# Reading a nanobody interface on a transcriptional regulator

The nanobody covers a largely hydrophobic helical face of its target, a transcriptional regulator, along with neighboring loops and a short strand.

Target sequence: MDDPKLNVWHLAILTAILNLGYMQGERQRIKVSRRKLMLLSHINTLPTYHKYFKQLQDLGYIKYMPSYHPGYRSEVELYQERLSHN

Starting nanobody: QLQLVESGGGLVQAGGSLRLSCTASGRPVVSGWFRQGPGKEREFVALIAWRSGRTYYADSVKGRFTISRDNAKNTLYLQMNSLKSEDTAVYYCAAIGLDTDGGRLAPYWGKGTRVTVSS

Numbering runs sequentially along each chain, without an antibody scheme. The covered surface includes target L11, T15, L18 and Y22 on the helix, R27 and Y61 in loops, and L78 on the strand. All structures here are computer models, and every binding outcome is predicted from them rather than measured. Each design applies swaps to the incumbent, the best sequence so far.

## 1. S52N+G102Y

What does S52N+G102Y do to the starting nanobody?

It is predicted to bind better and becomes the incumbent. Neither original residue holds a steady contact. In CDR2, N52 now hydrogen-bonds to the target's L6 backbone, while in CDR3, Y102 rests against target Q28 and hydrogen-bonds to E77. Elsewhere, binder R54 gives up its bond to L6, and binder D99 gains a salt bridge with target R27. Neither swap can be credited alone.

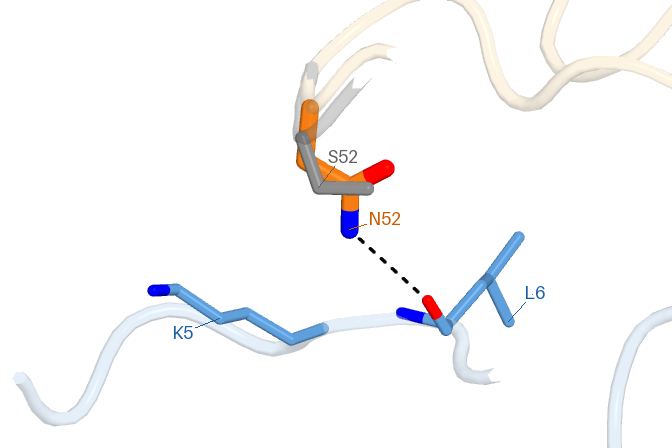
S52N beside target K5 and L6, with the old side chain gray, the new one orange and target residues blue. The close-ups each come from a single predicted structure, whose polar contacts are dashed; a bond that most other predictions lack is treated as absent in the text.

## 2. D99G

What follows when D99G removes a CDR3 side chain?

Predicted binding is far weaker. Glycine loses the salt bridge to target R27, and new hydrogen bonds farther along the loop do not compensate. Both lost charge and added flexibility may contribute.

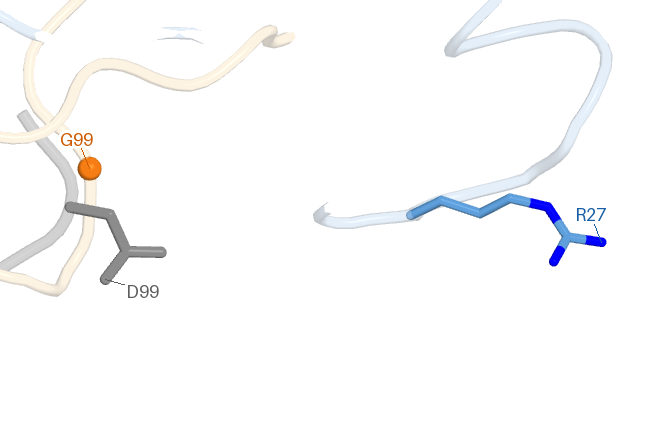
D99G beside target R27.

## 3. Y102T

How does the smaller side chain of Y102T fare?

Predicted binding is about the same, so Y102 stays. Threonine loses the contacts with target Q28 and E77, which suggests that they are dispensable.

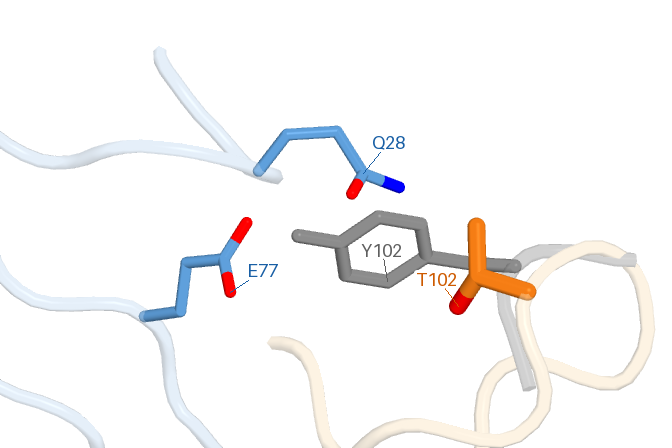
Y102T with target Q28 and E77.

## 4. T55Y

Does T55Y in CDR2 make a difference?

Predicted affinity hardly moves, and T55 remains. Either residue only grazes target V8 and L11, so the ring adds little to the interface.

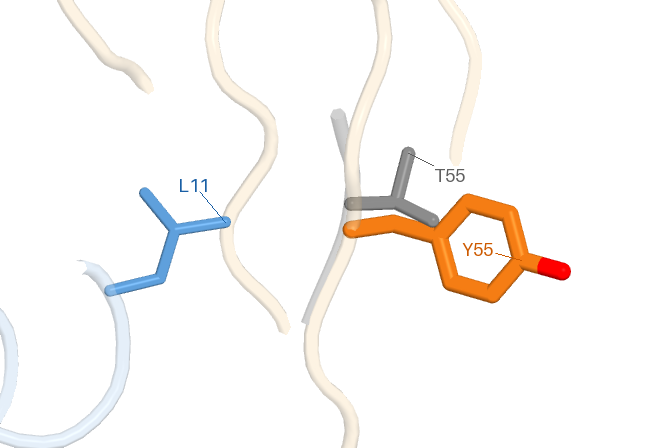
T55Y near target L11.

## 5. A49R+D99S

What comes of A49R+D99S?

The design is predicted to bind far worse. In the incumbent, A49 of CDR2 lies against target L6 and D99 pairs with target R27. The variant cannot be placed reliably, so its contacts are unknown. Crowding by arginine and loss of the acid are both plausible causes.

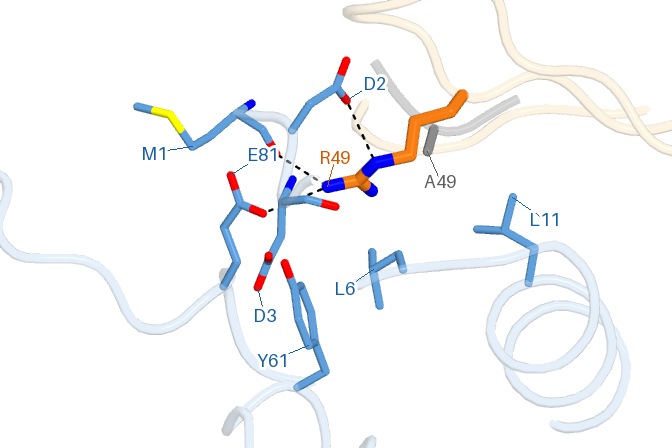
A49R with target residues including D3, L6, L11 and Y61.

## 6. L98V

How does L98V in CDR3 compare?

It is predicted to bind about equally, leaving the incumbent in place. Leucine and valine both merely brush target L83, so little seems to depend on their difference in length.

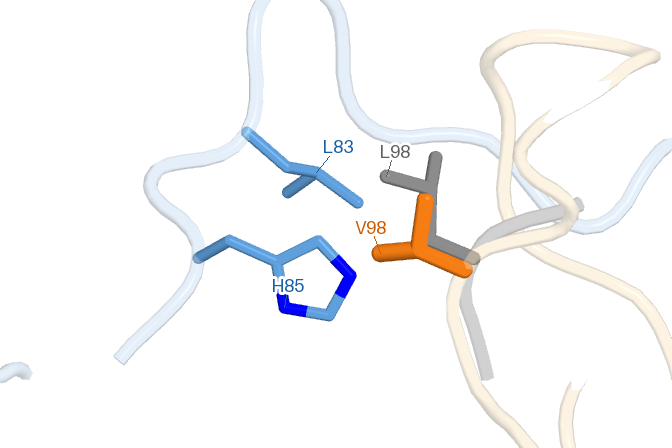
L98V near target L83 and H85.

## 7. I96L+R104V

What happens when CDR3 carries I96L+R104V?

The result is a large predicted loss. Binder I96 normally meets target L14, L18 and L78, while R104 lies along target Y79 and forms a salt bridge with E77. The variant has no dependable modeled arrangement. Altered branching in the hydrophobic patch or the missing charge could be responsible.

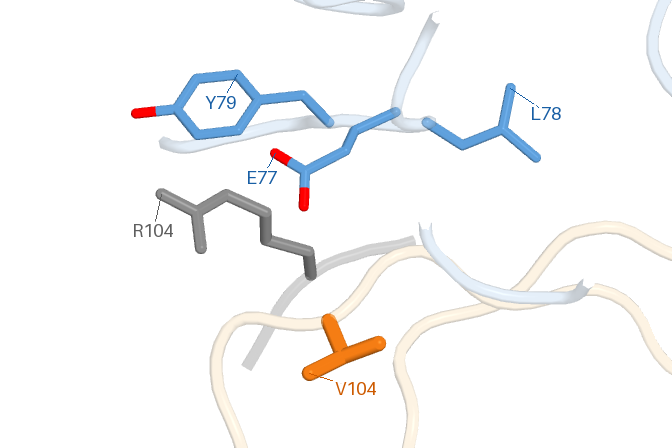
R104V laid onto the incumbent's pose, with target E77, L78 and Y79.

## 8. R54A

What does shortening a CDR2 side chain with R54A do?

Predicted binding is stronger, making this the incumbent. Arginine leans on target N7 and L11, whereas alanine scarcely reaches L6 and L11. The contacts do not explain the gain, though confining a long, charged side chain here may cost more than it returns.

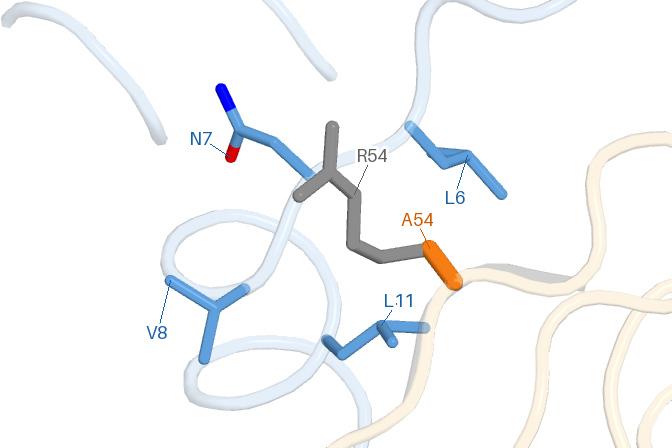
R54A with target L6, N7, V8 and L11.

## 9. R104Y+P107Y

How does CDR3 respond to R104Y+P107Y?

The pair is predicted to destabilize the complex greatly. Like proline, Y107 contacts target R27 and L78, and it also reaches L18, G21, E26 and I30, adding hydrogen bonds to the target backbone. However, Y104 loses arginine's packing against target E77 and Y79, and binder R42 and Y102 lose hydrogen bonds to Y22 and E77, respectively. The new contacts may come at the expense of overall fit, but neither swap is isolated.

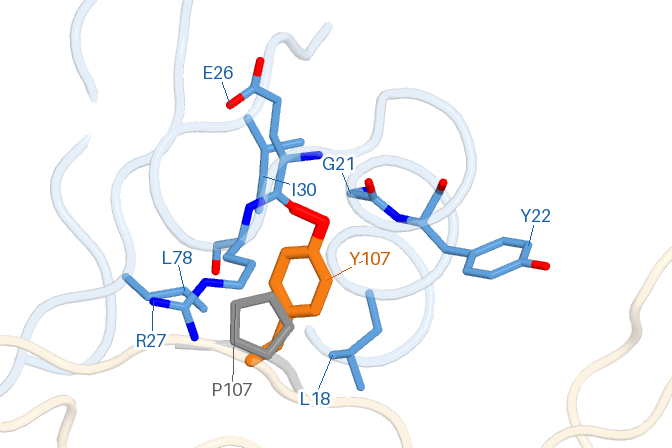
P107Y among target L18, G21, Y22, E26, R27, I30 and L78.

## 10. Y108W

What does Y108W change at the end of CDR3?

Predicted affinity is essentially unchanged, and Y108 stays. Tryptophan still lies against target R27 but lacks tyrosine's hydrogen bond to it, suggesting that an aromatic face suffices.

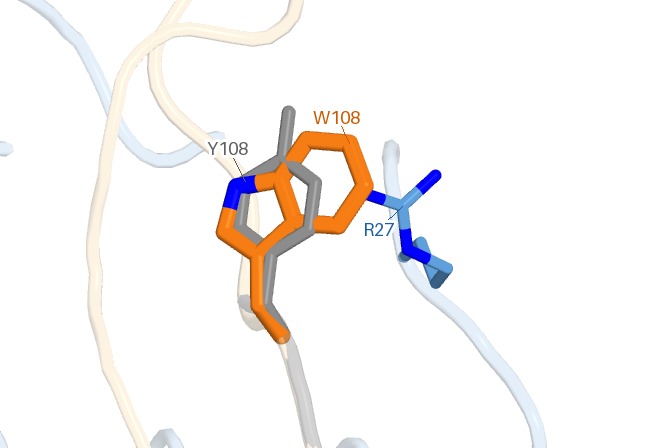
Y108W beside target R27.

## 11. Y56V+Y108E

Where does Y56V+Y108E stand against the incumbent?

Its predicted affinity is lower. At the edge of CDR2, V56 keeps contact with target V8 and L11 but loses A12. E108 replaces tyrosine's packing and hydrogen bond at target R27 with a salt bridge. Losing either ring could account for the decline.

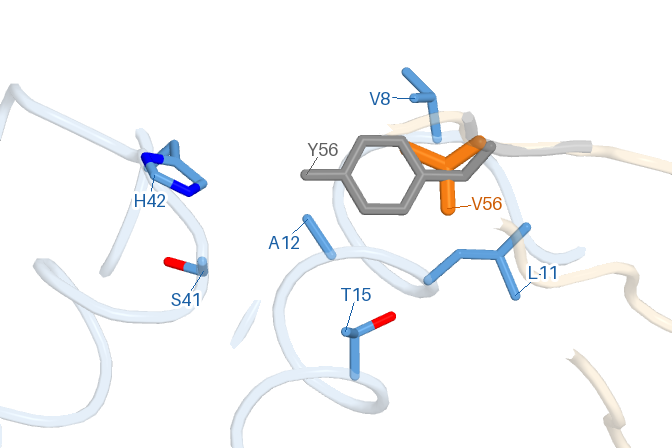
Y56V with target V8, L11, A12, T15, S41 and H42.

## 12. P107I

What is the effect of P107I in CDR3?

It is predicted to stabilize the complex and joins the incumbent. Isoleucine retains the contacts with target R27 and L78, reaches L18, and adds a backbone-to-backbone hydrogen bond with R27. Nearby, binder A106 now meets R27, although I96 loses target L14. The gain plausibly reflects hydrophobic fit together with a backbone NH, which proline lacks.

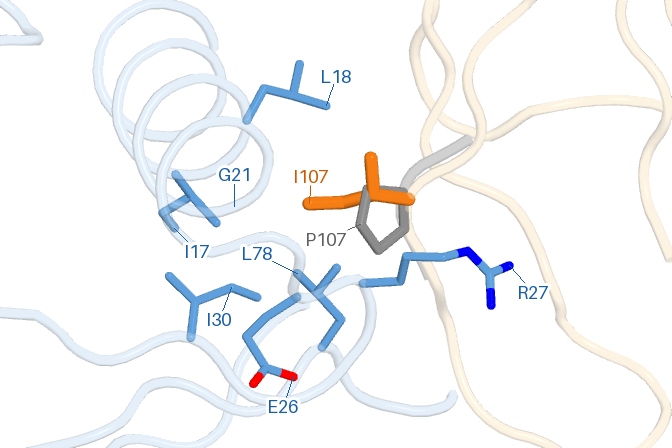
P107I among target I17, L18, G21, E26, R27, I30 and L78.

## 13. V30Y

How does V30Y in CDR1 fare?

Predicted binding is much weaker. Valine only skims target L6, L11 and L14, while tyrosine presses against these and Y61. Meanwhile, binder V29 loses Y61, and A49 and N52 lose their contacts with L6. The ring appears to displace its neighbors.

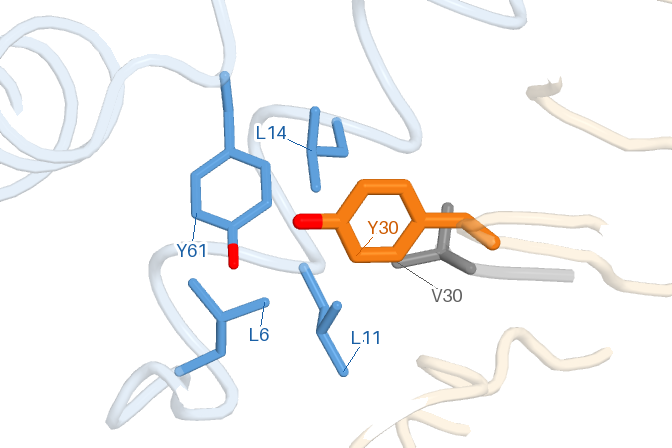
V30Y with target L6, L11, L14 and Y61.

## 14. Y102T

What does Y102T do in the present incumbent?

Predicted binding again holds level, and Y102 stays. Threonine hydrogen-bonds to target Q28 where tyrosine packs against it. Binder D99 also loses its salt bridge with target R27, so that bridge alone may not explain the cost of D99G.

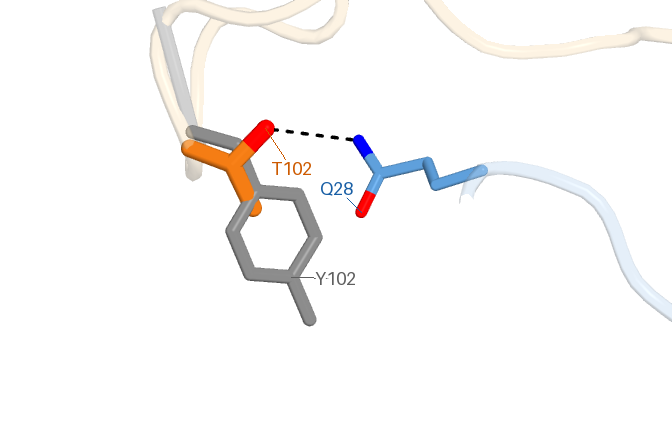
Y102T beside target Q28.

## 15. R104K

Does R104K alter how this CDR3 position performs?

There is no clear predicted gain or loss, so R104 remains. Lysine preserves the packing and salt bridge with target E77 and also touches Y79. Either long, positive side chain seems to suit this acidic spot.

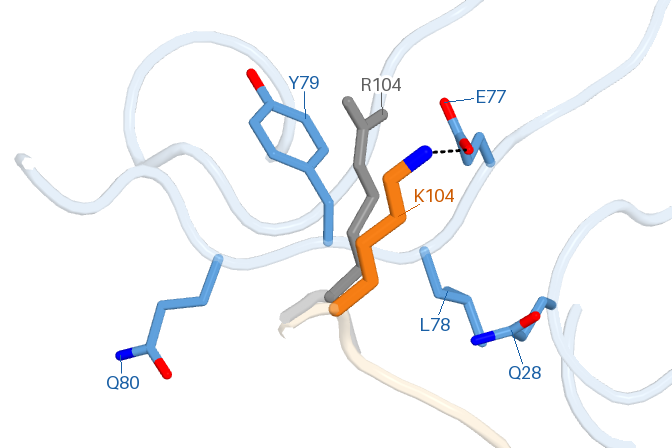
R104K with target Q28, E77, L78, Y79 and Q80.

## 16. G103Y

What happens when G103Y adds a ring to CDR3?

Predicted affinity is similar, and the incumbent stands. Glycine has no lasting contact, and tyrosine only grazes target Y79 and Q80. Neighboring changes seem to balance: binder L98 gains target L83, D99 moves from R27 to Q28, and Y102 and L105 lose some packing.

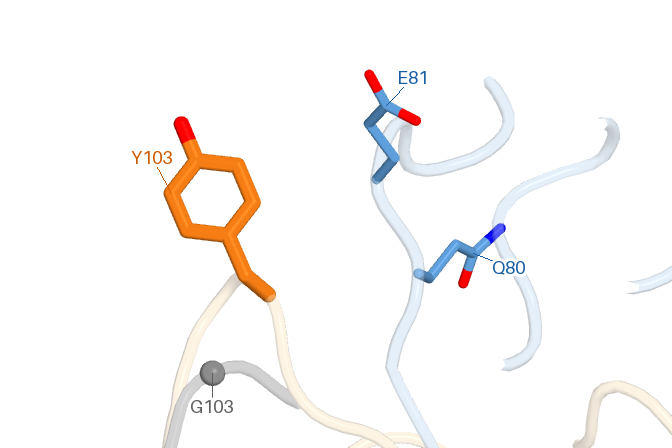
G103Y near target Q80 and E81.

## 17. G103T

How does G103T compare with the incumbent?

It is predicted to bind about as well, so glycine stays. Threonine also hardly reaches target Y79 and Q80. Binder D99 again trades target R27 for Q28, and L105 gains a backbone hydrogen bond with target L78. The loop appears to have several comparable arrangements.

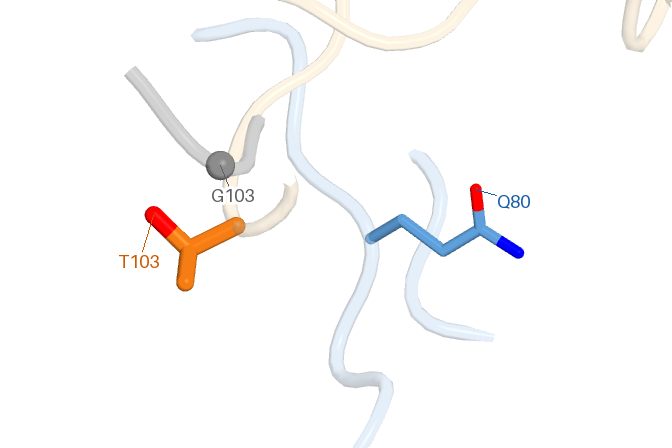
G103T near target Q80.

## 18. Y56F

What follows when Y56F removes a hydroxyl?

Predicted binding is about unchanged, and Y56 remains. Both rings cover target V8, L11, A12 and T15, suggesting that the hydroxyl contributes little.

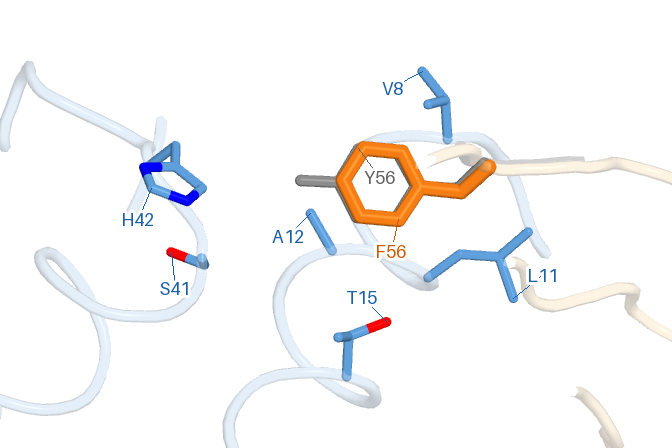
Y56F with target V8, L11, A12, T15, S41 and H42.

## What this target wants

The best design carries S52N+R54A+G102Y+P107I. It is predicted to bind far better than the start, with a confidently modeled interface.

Final sequence: QLQLVESGGGLVQAGGSLRLSCTASGRPVVSGWFRQGPGKEREFVALIAWRNGATYYADSVKGRFTISRDNAKNTLYLQMNSLKSEDTAVYYCAAIGLDTDYGRLAIYWGKGTRVTVSS

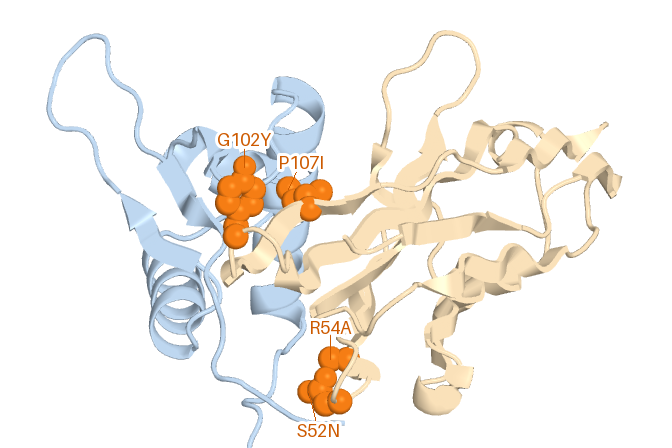
The final complex, with the target pale blue, the binder pale orange and side chains that differ from the start as orange spheres.

The predictions favor hydrophobic coverage of the target's helix and adjacent strand. Binder I96 and I107 meet target L18 and L78, with I107 also bonding to the R27 backbone, and an aromatic ring at binder position 56 lies along the helix. Binder V29, F34, F44, L47, L105 and W109 extend this surface, though none is varied here.

Around that core, the predictions favor aspartate at binder position 99 near target R27 and a small residue at 54. They are also consistent with asparagine at 52 by target L6, arginine or lysine at 104 facing E77, and an aromatic at 108 against R27. Binder positions 55, 98, 102 and 103 tolerate the alternatives tried.

The predictions argue against tyrosine at binder position 30 and glycine at 99. They also disfavor A49R+D99S, I96L+R104V, R104Y+P107Y and Y56V+Y108E, without assigning blame within any pair. Added bulk is best avoided where it displaces neighboring contacts, even if it makes new ones of its own.